Substitutions in a minibinder against a phosphoribulokinase/uridine kinase domain

The target was a phosphoribulokinase/uridine kinase domain-containing protein from Bacillota.

Target sequence: MKTCYVIGIAGGTAGGKSAFCEQLAEFLGKQGLKVIDIHMDDYFKPETERPVSKSLVSGKEYIDDNHPDTMDLKSVYSDLLIHMDSGGYDVILIEGLLTLWEKNIFDMLDLKLYVDCPADERIIRRLRRNMSWGKSFEEIAEVYLELVRYRHNEYVEPTKWKADFIINGMAATEKAVIGIGHIVRGELAGGEQIDSNCHL

Starting binder: LLDYDPDKDIDLYLNSPADAGPDTPKTVIGLALTKNGPRFELAQTGGPTTTVDRPDMSEEEAFDILDDLLQEVKAARAQ

Here is the predicted structure of the unmutated complex.
Amino acid sequence: MKTCYVIGIAGGTAGGKSAFCEQLAEFLGKQGLKVIDIHMDDYFKPETERPVSKSLVSGKEYIDDNHPDTMDLKSVYSDLLIHMDSGGYDVILIEGLLTLWEKNIFDMLDLKLYVDCPADERIIRRLRRNMSWGKSFEEIAEVYLELVRYRHNEYVEPTKWKADFIINGMAATEKAVIGIGHIVRGELAGGEQIDSNCHL
Amino acid sequence: LLDYDPDKDIDLYLNSPADAGPDTPKTVIGLALTKNGPRFELAQTGGPTTTVDRPDMSEEEAFDILDDLLQEVKAARAQ
């Protein structure tokens, strides 16, 4: 019996995945569905337990916040199972860089989304966001060029091709939210066989 | 293949199995919701892009078609 729909939302740093997740959760909630969000950013290991890695550019060492080992992915998966077993939710959203990379999580997803945004747009957005958190331009730019972009290319960008839908993170996302929301509602209400006679 | 287009909101990936890499040929159906109605765009890596304009179609109908195609893709992957 399929009573809980699990949606995975991935994409690069500052590429719009969190905003899309929030908008989709709000849309589905307004449709009367019980929705919960899981954000991988809530599952960073303590700073002292995070990996330290050498930059591929300079050889300098950095705390590697974009490496899979920096996240307590086991707890993400455990919390997903708890919510599924609770019977309290129609939809579970999982948002994070590694959502389509981690196999145990990936295999639980009913719908796989990737919010796509070019690197140049993402670095500008990341600069604005992280400077608002009190970091300097120099600090943000350095770690990005030395390490973050390579982790993106290794662990995040390739998972784009595992997605069911790629969402344009450069454009206004309202139409995509509505479209994905209608698909989700149809999947939950349906359970009926899909007619393969659909034509474009 | 996935150049940014302000008229294109959603792509659906056909022939992109879960373990596919960046070098695997991709087949996509893109959807743009234009002022003149939905536009579907079929593209394959290295091949031509084919477009189908549906000025007669509502946005909801366009999303229903994407969902139908998604279910066909999922059914094919399960084989």
């Amino acid at each position: 019996m399929k009573t809980c729909y699990v949606i995975g939302i991935a994409g690069g740093t500052a590429g719009g995945k969190s905003a899309f997740c929030e908008q989709l959760a709000e849309f589905l909630g307004k449709q009367g569905l019980k929705v919960i969000d899981i954000h991988m950013d809530d599952y960073f290991k303590p700073e002292t337990e995070r990996p330290v890695s050498k930059s591929l550019v300079s050889g300098k060492e950095y705390i590697d916040d974009n490496h899979p080992d920096t996240m307590d992915l086991k707890s993400v998966y455990s919390d997903l199972l708890i919510h599924m077993d609770s019977g309290g939710y129609d939809v579970i959203l999982i948002e994070g860089l590694l959502t389509l990379w981690e196999k145990n999580i990936f295999d639980m997803l009913d719908l796989k989304l990737y919010v796509d945004c070019p690197a140049d747009e993402r670095i500008i957005r990341r600069l604005r966001r992280n400077m608002s958190w009190g970091k300097s331009f120099e600090e943000i730019a350095e770690v990005y060029l030395e390490l973050v972009r390579y982790r993106h290319n290794e662990y995040v960008e390739p998972t784009k091709w595992k997605a069911d839908f790629i969402i344009n993170g450069m454009a206004a996302t309202e139409k995509a939210v509505i479209g994905i929301g209608h698909i989700v509602r149809g999947e939950l209400a349906g359970g009926e066989q899909i007619d393969s006679n659909c034509h474009l | 293949l996935l150049d940014y287009d302000p008229d294109k909101d959603i792509d659906l990936y056909l022939n992109s199995p879960a373990d596919a890499g960046p070098d695997t040929p991709k087949t996509v159906i893109g959807l743009a919701l234009t002022k003149n109605g939905p536009r579907f765009e079929l593209a394959q890596t290295g091949g031509p892009t084919t477009t189908v304009d549906r000025p007669d179609m509502s946005e909801e109908e366009a999303f229903d078609i994407l969902d139908d195609l998604l279910q066909e893709v999922k059914a094919a992957r399960a084989q």

Every structure and binding outcome here was predicted by computation, and none was measured in an assay.

The first candidate introduced L2E and I65M into the starting binder, the initial template. Loop residue L2 lay against target W161, while helix residue I65 had no lasting target contact. Per the model, the pair probably did not alter affinity, so the template stayed. E2 only grazed target M170, and M65 remained uninvolved. The binder shifted, trading backbone hydrogen bonds at target N168, so gains may have offset losses.

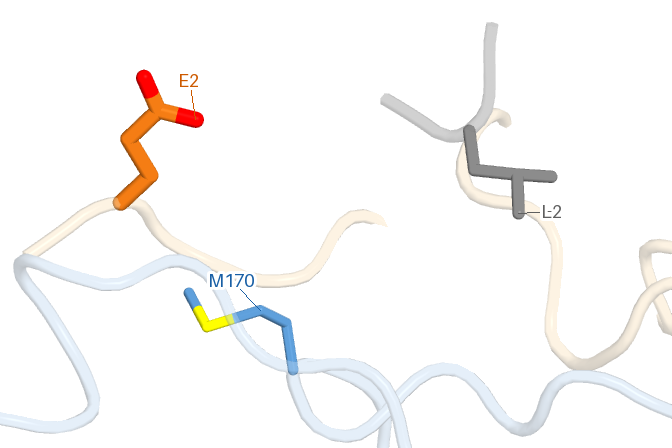
L2E near target M170, with the old side chain gray, the new one orange and the target blue. Here and below, any dashes link polar atoms that lie close in one sampled model; the discussion ignores those that don't recur across predictions.

Next came Y13F and L66W. Strand residue Y13 touched target W161 and I166 and shared a backbone hydrogen bond with D164; helix residue L66 met target F165. The computed verdict was strongly detrimental. F13 retained only W161, while W66 still met F165. Lost strand pairing or crowding at position 66 could have been responsible.

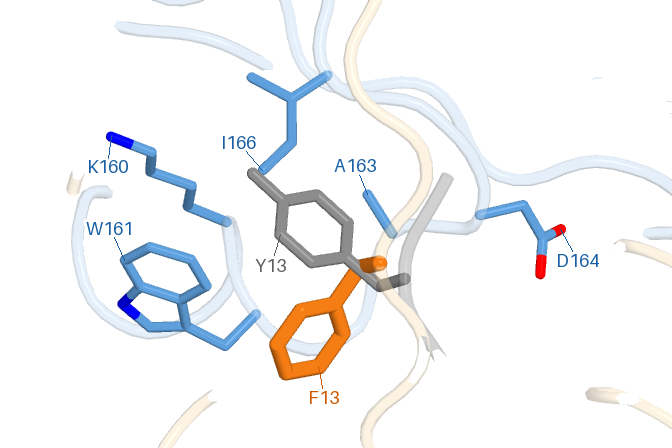
Y13F beside target W161, D164 and I166.

Another candidate combined A18N, at a loop residue brushing target K162, with L66R, at the leucine against target F165. It was predicted to fall far short of the template. No reliable binding arrangement emerged, possibly because arginine brought charge into a nonpolar patch.

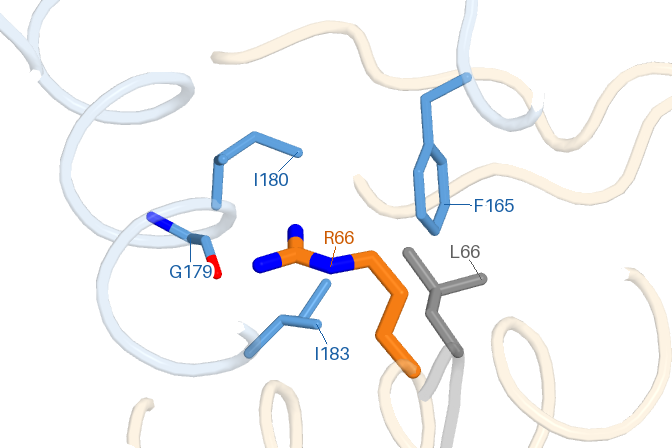
L66R with target F165, G179, I180 and I183.

F40K changed a third-strand residue lacking stable target contacts, and E60N a helix residue resting on target H182. Predicted binding was severely impaired. N60 still touched H182 and K40 gained no partner, so the contacts did not explain the loss.

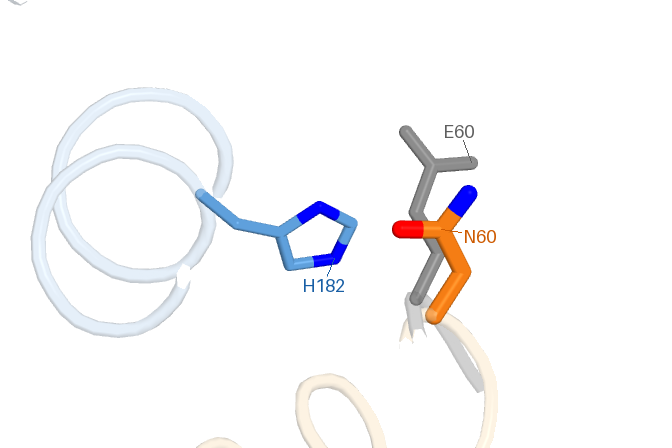
E60N beside target H182.

L2F replaced the leucine on target W161, and D9A a strand aspartate lightly touching several target residues, including N168 and K175. The prediction was a worse binder. F2 lost its hold, A9 made only glancing contacts, and the binder moved. Losing W161 seemed an incomplete explanation, since the L2E candidate had tolerated that.

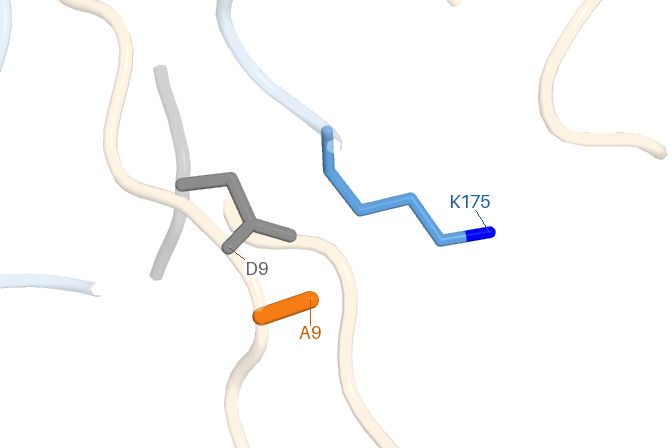
D9A near target K175.

A18E and F63W altered the loop alanine near target K162 and a helix phenylalanine over target G179. The model suggested essentially unaltered affinity, and neither was kept. E18 settled against K162 and W63 additionally reached target H182, but the binder shifted and its Y4 lost several contacts, perhaps cancelling the gains.

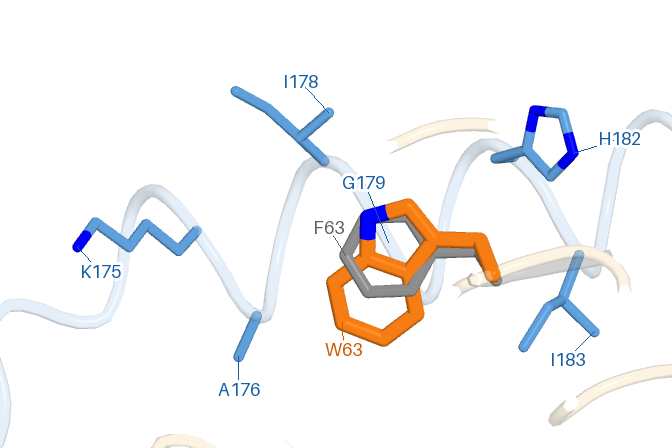
F63W with target I178, G179, H182 and I183.

D11F and D67F followed. Strand residue D11 paired with the backbone of target I166; helix residue D67 touched target I183, close to the negative E187. The computed verdict was beneficial, and this candidate became the template. F67 covered target I183, G186 and E187, whereas F11 only skimmed I166 and N168. Replacing charge repulsion with nonpolar packing plausibly helped, although neither substitution was tested alone.

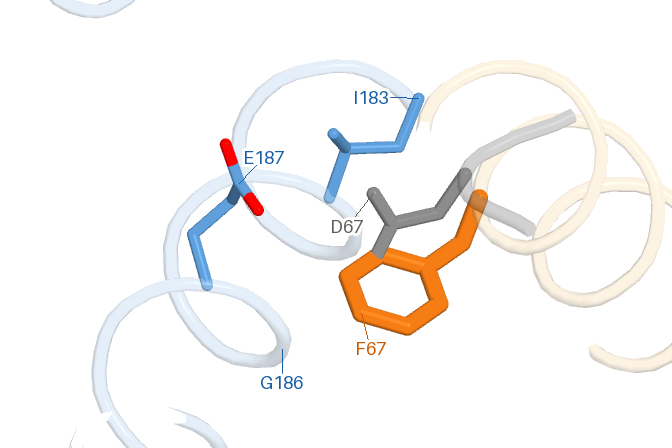
D67F with target I183, G186 and E187.

In the binder's helix, E59P replaced a glutamate forming a salt bridge with target K175, and D64S an aspartate hydrogen-bonded to target H182. This candidate underperformed the template in modelled binding. Neither new residue held on to the target, suggesting that one or both polar links mattered.

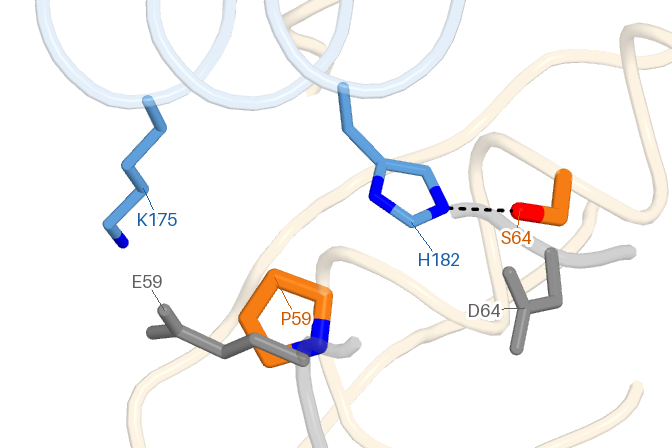
D64S and E59P with target K175 and H182.

F11M and L66Y changed the strand residue skimming target I166 and N168 and the leucine on target F165. Binding was predicted to be greatly impaired. M11 formed a backbone hydrogen bond with N168 and Y66 still touched F165, but the binder shifted and its L2 left target W161 and I166. Every larger replacement for L66 had accompanied a large loss, suggesting limited room, though each came with another substitution.

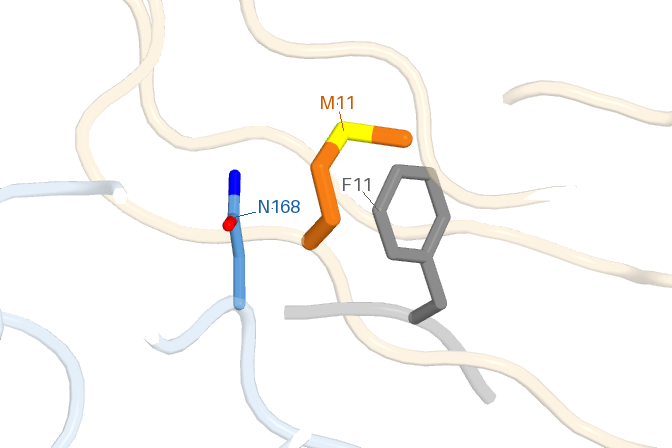
F11M beside target N168.

Y13N came alone, at a strand tyrosine that in this template leaned only on target I166. The result was a better predicted binder, adopted as the template. N13 hydrogen-bonded to the backbone of target W161 and A163, and backbone pairing with D164 returned. Binder I10 also gained target F165 and I167. The short amide probably suited this exposed backbone better than an aromatic ring did.

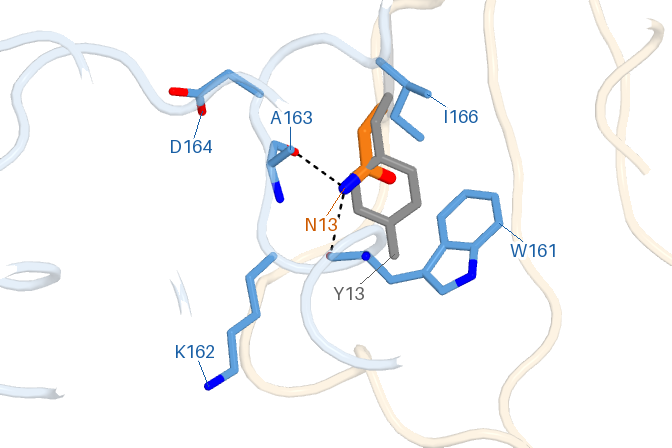
Y13N with target W161, A163, D164 and I166.

I10W replaced the strand isoleucine nestled among target F165, I167 and A176, while R77K replaced a helix arginine bridging to target D164. According to the model, affinity probably fell. W10 touched target K175 and A176 but missed F165 and I167, and K77 formed no salt bridge. Either loss could have accounted for the decline.

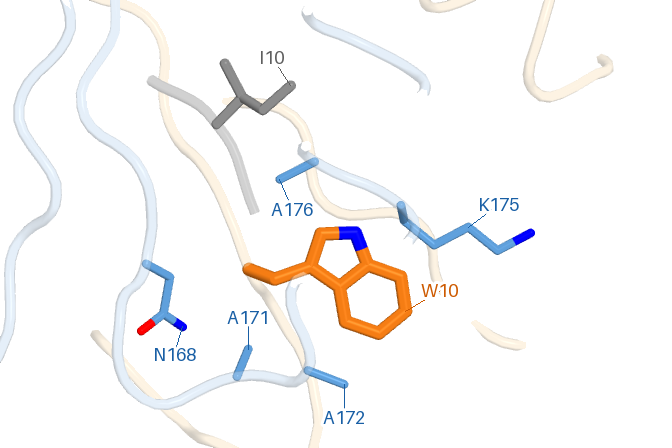
I10W near target N168, K175 and A176.

K8L changed a loop residue whose backbone hydrogen-bonded to target N168. It was judged inconsequential for predicted binding and was not retained. L8 made the same bond, which presumably depended little on the side chain.

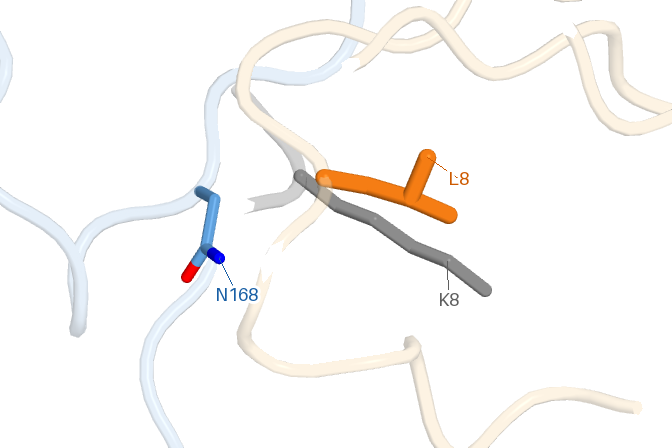
K8L beside target N168.

I10F and F67W enlarged two binder residues, the first against target F165, I167 and A176, the second against I183, G186 and E187. This candidate was expected to bind less well than the template. F10 lost A176. W67 reached target L111 and F165 and hydrogen-bonded to E187, but binder L70 lost F165, and binder Q71 and K74 lost E187. The bulky tryptophan may have gained contacts at its neighbours' expense.

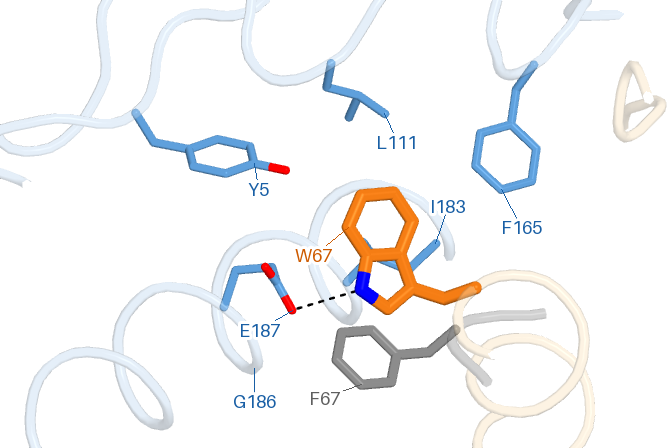
F67W with target L111, F165, I183 and E187.

Y4F removed the hydroxyl from a loop tyrosine that hydrogen-bonded to target D116 and lay against D116, P118 and M170. Modelled binding was essentially unchanged, and the template kept tyrosine. F4 lost the bond but preserved the packing and added target C117, suggesting that the ring sufficed.

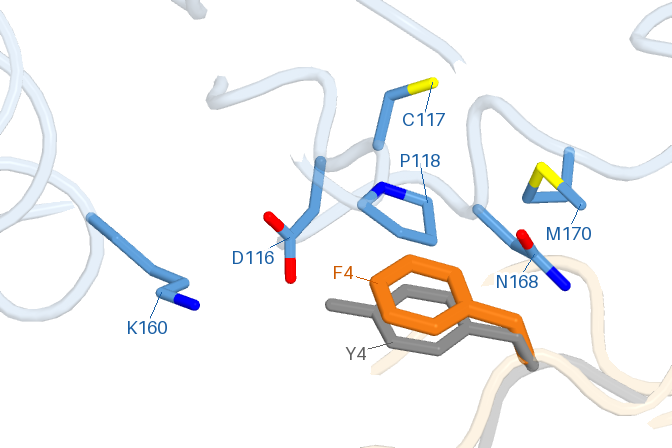
Y4F with target D116, C117, P118 and M170.

D9Q was paired with L70F. Strand residue D9 shared a backbone hydrogen bond with target N168 and touched K175; helix residue L70 sat on target D164 and F165. The prediction was a better binder, which became the template. Q9 kept those contacts and added target A176, while F70 extended its reach to target L111, I183 and E187. Fuller packing between the target's strands and helix was a plausible cause, though the two contributions were not separated.

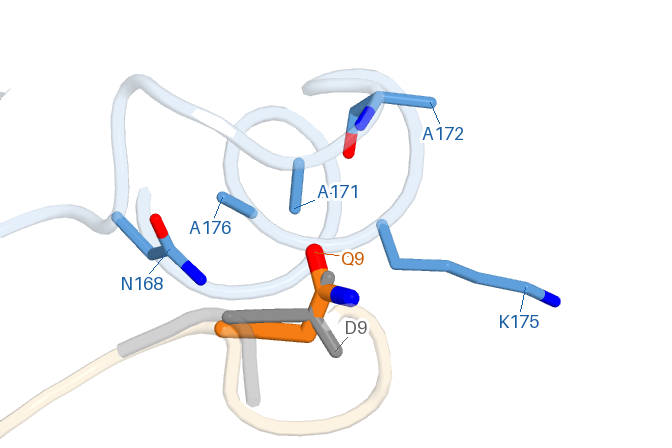
D9Q with target N168, K175 and A176.

That candidate was the best overall. It carried D9Q, D11F, Y13N, D67F and L70F, and was predicted to bind far better than the starting binder, through a confidently modelled interface.

Final binder: LLDYDPDKQIFLNLNSPADAGPDTPKTVIGLALTKNGPRFELAQTGGPTTTVDRPDMSEEEAFDILFDLFQEVKAARAQ

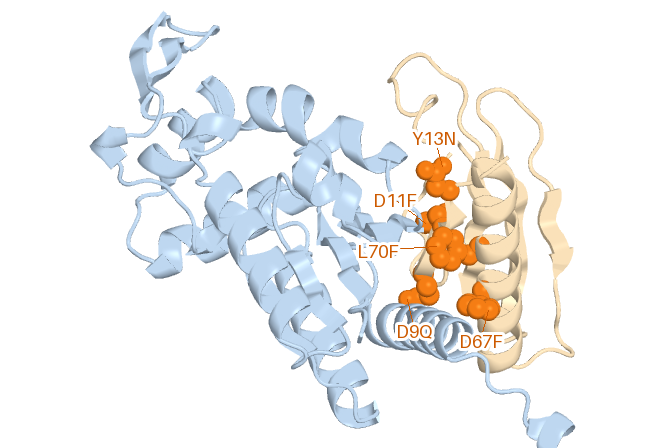
The final complex, with the target pale blue, the binder pale orange and the substituted side chains as orange spheres.

The predictions favored a binder strand, positions 9 to 13, paired along target D164 to N168. It worked best with glutamine at 9, isoleucine at 10 against target F165 and I167, and asparagine at 13 bonding to the target backbone, the only gain isolated to one substitution. On the binder's helix, they favored leucine at 66 and phenylalanines at 67 and 70 over the patch around target F165 and I183. Polar links bordered this patch: binder E59 to target K175, D64 to H182, Q71 and K74 to E187, and R77 to D164. Binder position 4 accepted tyrosine or phenylalanine, and position 8 bound through its backbone.

On the less certain evidence of paired substitutions, the predictions disfavored large or charged residues at binder position 66, aromatic rings at 10, aspartate or tryptophan at 67, and removal of the helix's polar links.